# Side chains at the interface of a minibinder and an NYN domain protein

The target is an NYN domain-containing protein from unclassified Elusimicrobiota, and the sequence here may be one domain of it.

Target sequence: MKRFSTKPTVYLIDGSNFSLRFWERASGESADELERAFLGWLGELARTATLRPSCFRVVFDGPYRKPFATGSAITVYYSDNEPADEMLVERGYFMEREGIRAIIVTSDNGLRDRASAEGVKTMTCETFRALADAELRKESR

The site spans helices bearing charged and aromatic side chains, together with neighboring strands and loops. The binder is a 67-residue minibinder, which the model initially cannot place on the target with confidence.

Starting binder: MTAKDRARLEKRLVVFLGIAERRGIELSEEFREIYALVVENPDATVTDEDFSKAMRLIDESWDAPAQ

This is the structural model for those sequences.
């Protein structure tokens, strides 16, 4: 059964795609409410024993917005005029070049192919969520 | 440092400058020096140490204003 690595890892997350796929059910929720819910859930994951050594860099599409307060393990970026997928690949590439373990979390096959061509590990949003849910169940004891 | 890495760094510096102007982020003297070295002097040698410093500065600047 797959599980998260215990090694310190930077998870580079396409936040707009992931949060919409994760919380798209409720009618009337604003984009801000969905982002807050996602970041709150990610904060719970970041506090688990397995993920405490790791950090999360979440990229949302569009112009800068005042981010919700997050723990020190989570950094929120806005892509502004740059495509979020370009930002994710470039950051992953530079992190691997500097010896920092990085994984891009995305279900976009084109982005995954580009990242792999640059030597950057990827994980689908579905896999990340399944592993995260398993970790959070363990922490509920 | 490869020519590919130099070109990617140049692009990142230009993009970040645009973001900083739009968000009102104050650019450090260190950033301005790296920007000049890489972007304004295409024939200048960029060392691996310069590259690592530039990437750190970009990451730190993104984090600091958003706290």

All structures and outcomes here come from computational prediction, with no laboratory measurement behind them. Each variant is built on and compared with the incumbent, the best design so far.

## The binder's helices and terminal loops

Q: What does M1F + K11R do, at the binder's N-terminus and in helix 1?

A: The predicted chance of binding stays about the same. Position 1 becomes aromatic and position 11 stays positive, but neither design has a reliable pose from which to read contacts. The start remains the incumbent.

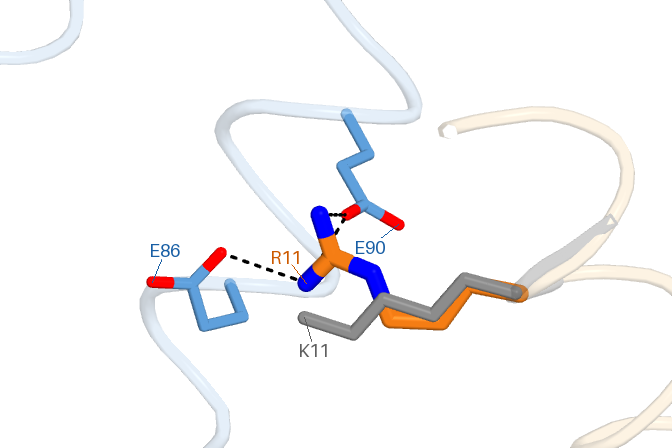
K11R is shown with target Glu86 and Glu90, the old side chain in gray, the new in orange and target residues in blue. Dashes in these pictures mark polar contacts in a single prediction; the discussion ignores those that don't recur across predictions.

Q: How does R12I + D59A, in helices 1 and 3, compare?

A: This variant is less likely to bind, by the model, and is dropped. Losing two charged side chains may remove polar pairings, though the placement is too uncertain to tell.

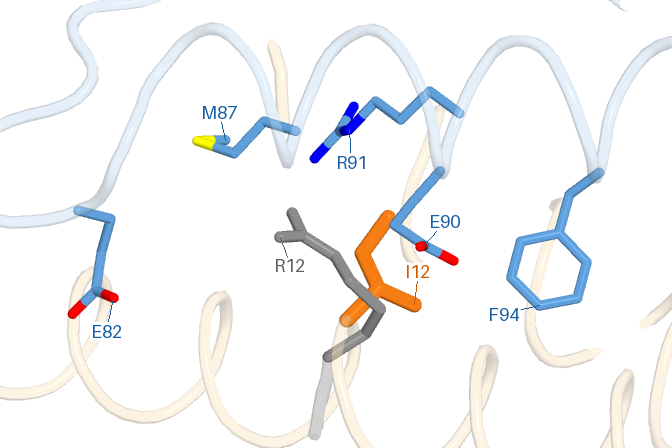
R12I is shown with target Glu82, Met87, Glu90, Arg91 and Phe94.

Q: What follows from K4Y + A66P, in helix 1 and the C-terminal loop?

A: The model finds binding about as likely as before. The added aromatic ring and stiffer tail leave the pose unresolved, and neither is kept.

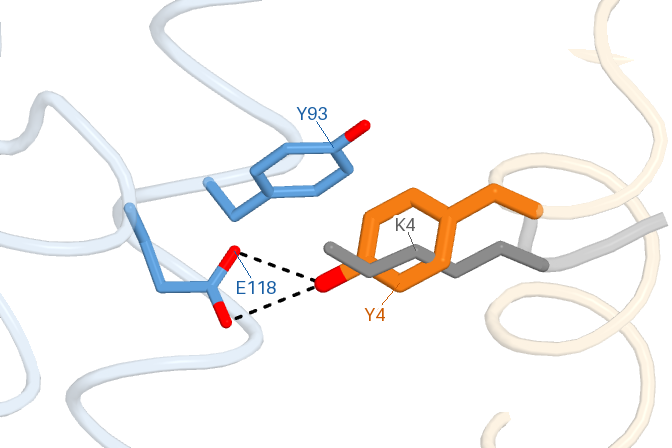
K4Y appears with target Tyr93 and Glu118.

Q: How does R22Y + F51H fare in helices 1 and 3?

A: Binding becomes less likely in the prediction, so the start stays. One substitution removes a charge and the other makes a ring more polar, but there are no trustworthy contacts to explain the decline.

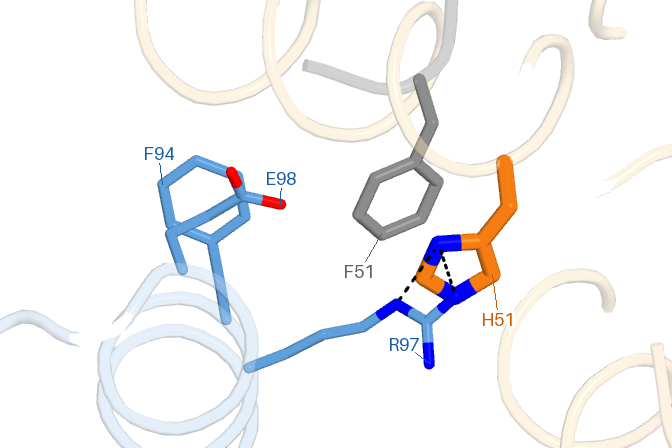
F51H appears with target Phe94, Arg97 and Glu98.

Q: What about F51W alone?

A: It makes no appreciable difference to the modelled likelihood of binding and is not retained. A larger aromatic ring at this helix 3 position still leaves the binder's placement uncertain.

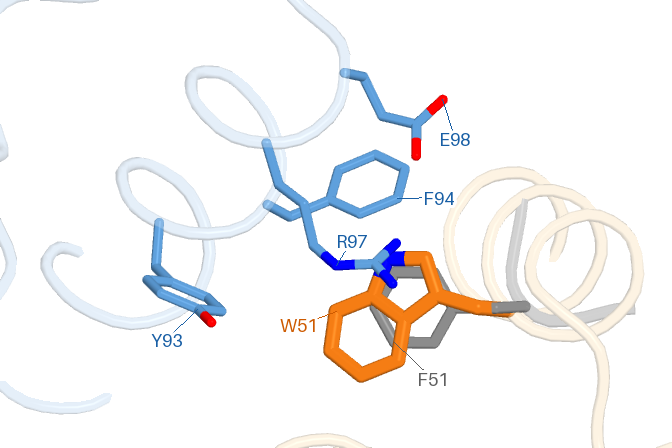
F51W is drawn with target Tyr93, Phe94, Arg97 and Glu98.

Q: What is the effect of R12K + D48L, in helices 1 and 3?

A: By the model, the variant is less likely to bind, and it is set aside. Lysine preserves one charge while leucine removes another, but without a dependable pose the cause is unclear.

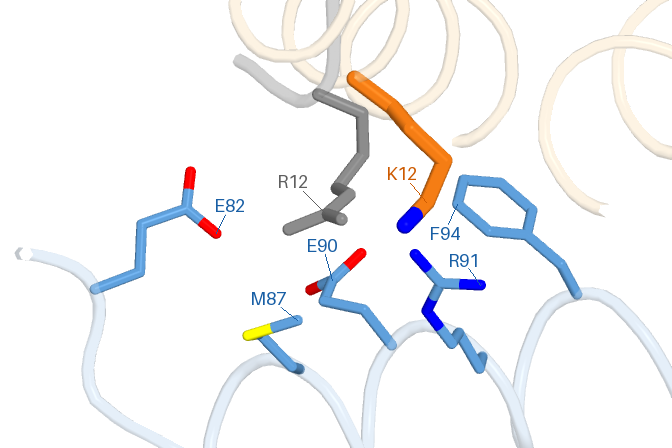
R12K is drawn with target Glu82, Met87, Glu90, Arg91 and Phe94.

Q: How does M1V + D59T, at the N-terminus and in helix 3, turn out?

A: The computed chance of binding falls, and the start remains the incumbent. Both variants that remove binder Asp59 fare worse, which may point to a useful carboxylate, although each has a second substitution and an unresolved pose.

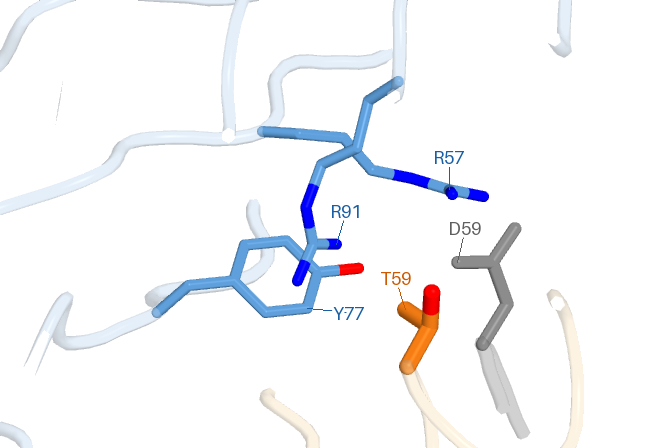
D59T is shown with target Arg57, Tyr77 and Arg91.

Q: What happens with W62L + D63A, where helix 3 meets the C-terminal loop?

A: This variant is more likely to bind, by the model, and becomes the incumbent. The binder now has a well-defined pose, with Leu62 and Ala63 both resting against target Tyr77. Compact nonpolar side chains plausibly fit that ring better than a bulky indole and a carboxylate, but the two contributions cannot be separated.

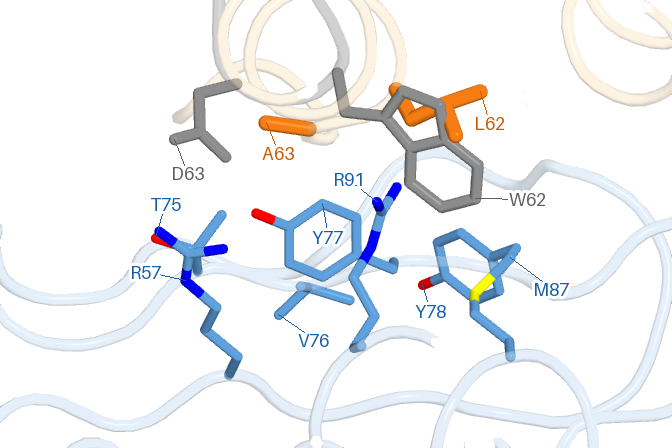
W62L + D63A is shown with target residues including Arg57, Tyr77 and Arg91.

## The target's helical face, strands and loops

Q: With Leu62 and Ala63 carried forward, what does R8T + A64Y do in helix 1 and the tail?

A: It lowers the predicted likelihood of binding and is dropped. Binder Arg8 forms salt bridges with target Glu90 and Glu118 and lies against Tyr93 and Phe94, whereas Thr8 holds no lasting contact. The binder's new Tyr64 still touches target Pro67 but loses Ala64's packing and backbone hydrogen bond with Val76. Either loss could outweigh the new bridge from binder Arg12 to target Glu90.

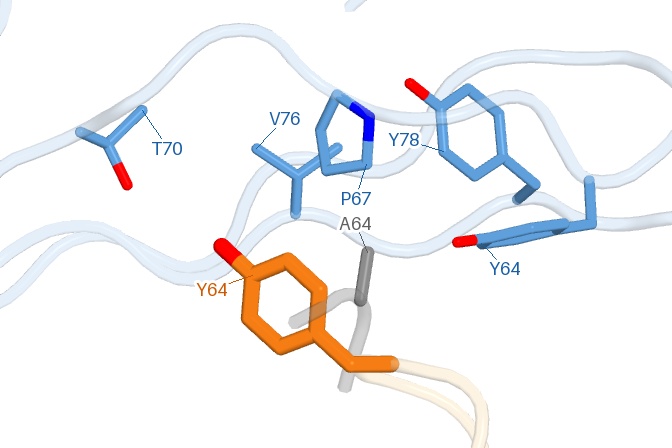
Binder A64Y is drawn with target Tyr64, Pro67, Thr70, Val76 and Tyr78.

Q: How does R8K + L62I, in helices 1 and 3, compare?

A: The model rates it about equally likely to bind, so the incumbent stands. Binder Ile62 keeps the contact with target Tyr77. Binder Lys8 retains target Tyr93 and Glu118 but lets go of Glu90 and Phe94. Its neighbors may compensate, as binder Lys11 pairs with Glu90 and binder Lys4 leans on Tyr93.

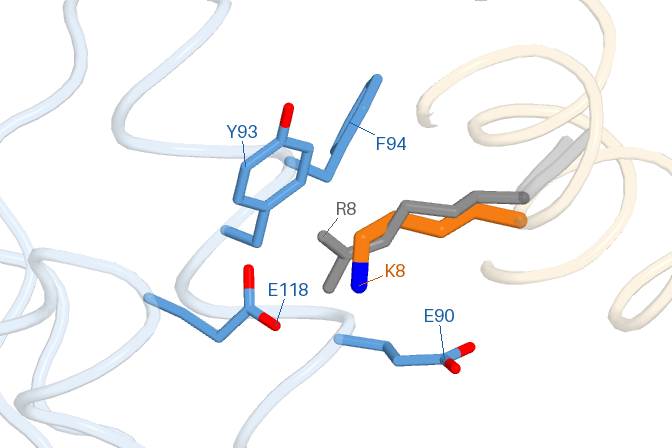
R8K appears with target Glu90, Tyr93, Phe94 and Glu118.

Q: What does I19N do in helix 1?

A: Predicted binding is essentially unchanged, and the substitution is not kept. Binder Asn19 lies against target Asp80 as isoleucine does, and binder Met55 gains contact with target Arg91. This spot beside an acidic loop residue seems to accept either a polar or a nonpolar side chain.

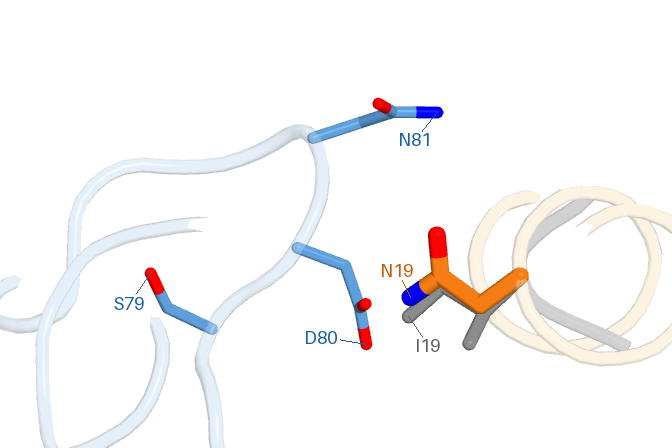
I19N appears with target Ser79, Asp80 and Asn81.

Q: What comes of M1Y + R23A, at the N-terminus and in helix 1?

A: The pair leaves the design less likely to bind in the model and is discarded. Binder Tyr1 packs against target Phe94 and Arg97 and hydrogen-bonds to Glu98, where Met1 only grazes Arg97. Binder Ala23 still touches target Tyr64, but lacks arginine's salt bridge to Asp80 and hydrogen bond to the Tyr78 backbone. Those polar links may be worth more than the gains, although contacts also shift around binder Asp5, Arg8 and Arg12.

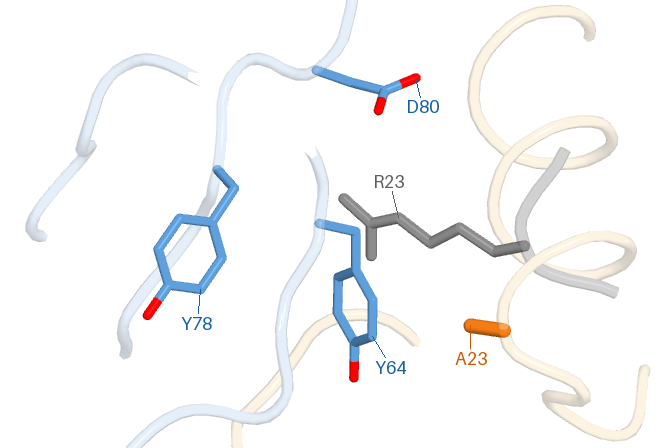
R23A is shown with target Tyr64, Tyr78 and Asp80.

Q: How does the design respond to S52A in helix 3?

A: It is far less likely to bind, by the model, so serine stays. Binder Ser52 hydrogen-bonds to target Glu98; alanine has no hydroxyl, and the variant can no longer be placed reliably. The bond may help position helix 3 in this incumbent.

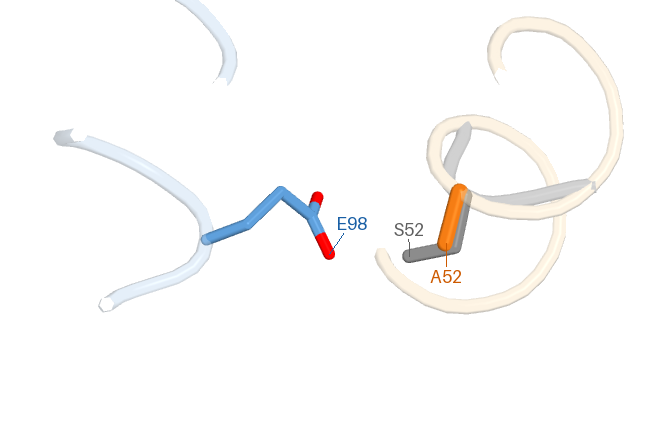
S52A is shown with target Glu98, with the variant laid onto the earlier design's pose.

Q: What does R8L do in helix 1?

A: The modelled likelihood of binding rises, making this the incumbent. Binder Leu8 gives up arginine's bridges to target Glu90 and Glu118 and its contact with Phe94, and packs against Glu90 and Tyr93. Binder Lys11 and Arg12 now both pair with Glu90, while binder Lys4 meets Tyr93. A plausible reading is that leucine supplies nonpolar packing while its neighbors take over the charge pairing.

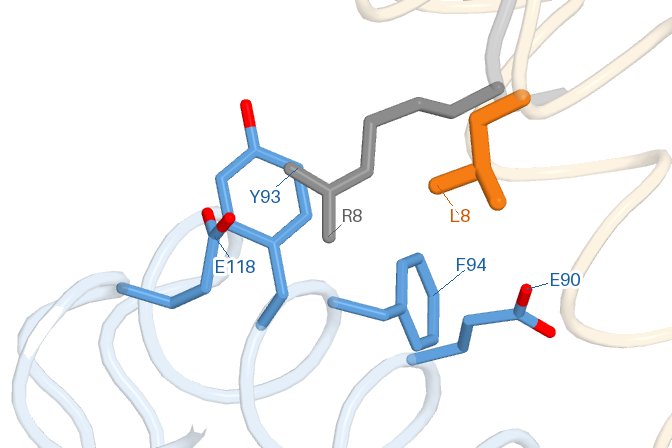
R8L is drawn with target Glu90, Tyr93, Phe94 and Glu118.

## Around target Arg97, Glu118 and Val76

Q: With Leu8 carried forward, how does D43G + D48R, in a loop and helix 3, fare?

A: The model judges binding less likely, and neither substitution is kept. Binder position 43 has no persistent target contact in either form. Binder Asp48 forms a salt bridge with target Arg97, whereas Arg48 merely brushes Glu98. Binder Asp5 and Phe51 also lose their packing against Arg97, and Asp5 against target Tyr93. Repulsion between the arginines is a reasonable explanation, though glycine may also loosen the loop.

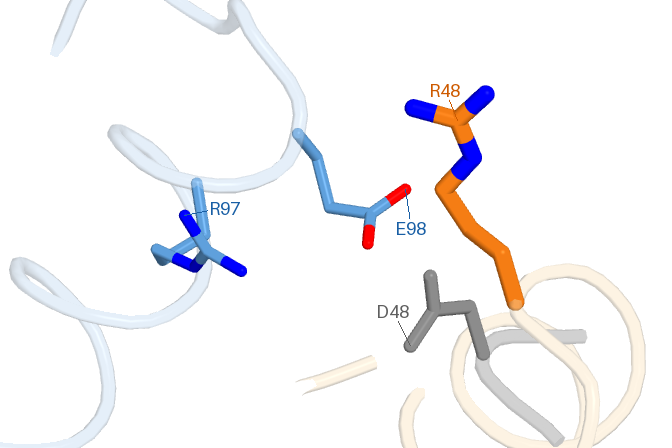
D48R appears with target Arg97 and Glu98.

Q: What is the result of K4S + A64T, in helix 1 and the tail?

A: This variant is predicted to be less likely to bind, so the incumbent holds. Neither new residue keeps a stable contact. Binder Lys4's bridge to target Glu118 and packing against Tyr93 disappear, as do binder Ala64's contacts with target Pro67, Val76 and Tyr78, including the backbone hydrogen bond. Binder Pro65 also leaves target Tyr64. Serine may be too short, and branched threonine may fit poorly beside the strand.

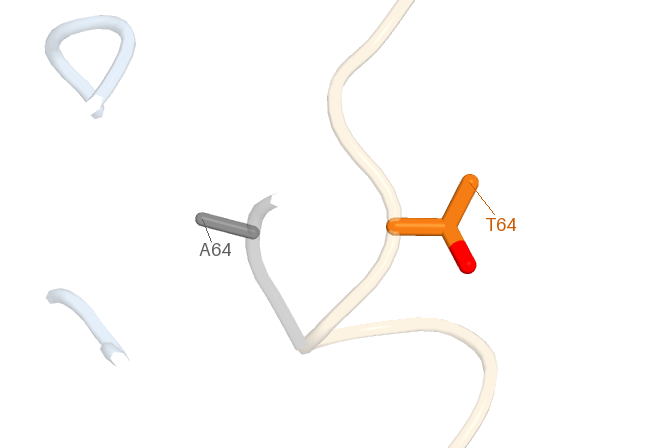
A64T is shown with the old binder laid onto the new pose and no target residue close enough to draw.

Q: How does K4R + F51M, in helices 1 and 3, compare?

A: It is far more likely to bind, by the model, and takes over as incumbent. Binder Arg4 keeps the bridge to target Glu118 but not lysine's contact with Tyr93. Binder Met51 packs against target Phe94 and Arg97, as phenylalanine does, and also reaches Glu98. Binder Leu8 gains packing with target Phe94, and binder Lys11 and Arg12 with Glu90. Meanwhile, binder Ser52 loses its bond to Glu98, and binder Asp59 its contacts with target Tyr77. Flexible methionine may let the helices settle better, but neither substitution is isolated, and this mix of gains and losses does not fully explain so large an effect.

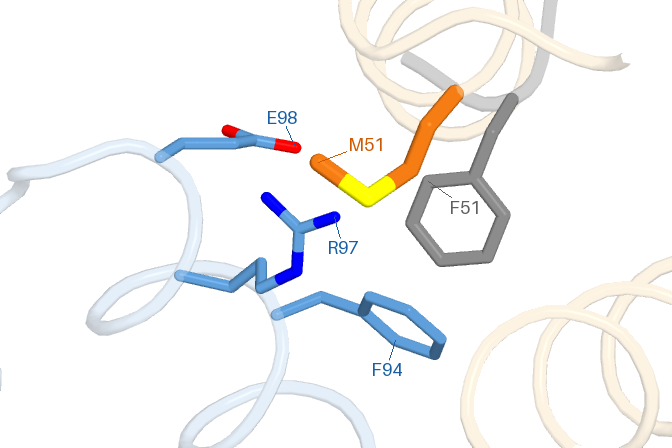
F51M is drawn with target Phe94, Arg97 and Glu98.

## The whole interface

The best design overall carries K4R + R8L + F51M + W62L + D63A. It has a confidently predicted interface and is far more likely to bind than the start, by the model.

Final binder: MTARDRALLEKRLVVFLGIAERRGIELSEEFREIYALVVENPDATVTDEDMSKAMRLIDESLAAPAQ

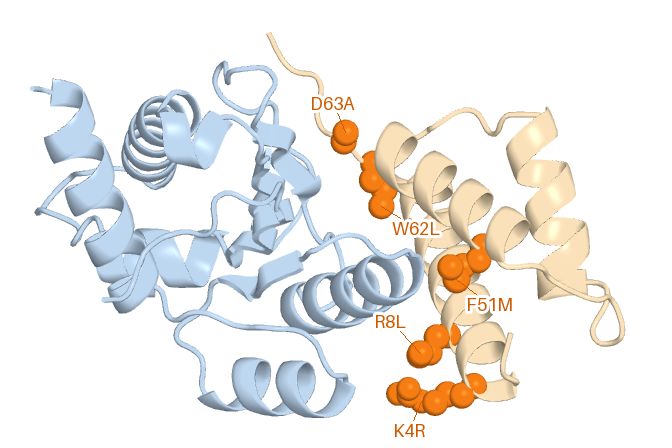
The whole final complex shows the target in pale blue, the binder in pale orange and side chains that differ from the start as orange spheres.

Along binder helix 1, the predictions favor leucine at position 8, against target Tyr93 and Phe94, flanked by long positive side chains. Binder Arg4 pairs with target Glu118, Lys11 with Glu86 and Glu90, and Arg12 with Glu82 and Glu90. Farther along, binder Arg23 holds target Asp80 and the Tyr78 backbone, while position 19 tolerates isoleucine or asparagine.

Acidic side chains suit the target's arginines in these models: binder Asp5 and Asp48 meet target Arg97, and binder Asp59 meets Arg57 and Arg91. Flexible, nonpolar Met51 and Met55 on the binder cover target Phe94. Near the strands, the favored pattern is leucine or isoleucine at binder position 62 and alanine at 63, both against target Tyr77, followed by a small Ala64 whose backbone bonds to target Val76.

The predictions argue against alanine at binder position 52, even though serine's hydrogen bond is absent from the final pose. More tentatively, since the evidence comes from paired substitutions, they disfavor enlarging Ala64, shortening the basic side chains at 4 and 23, removing the acid at 59 and reversing the charge at 48.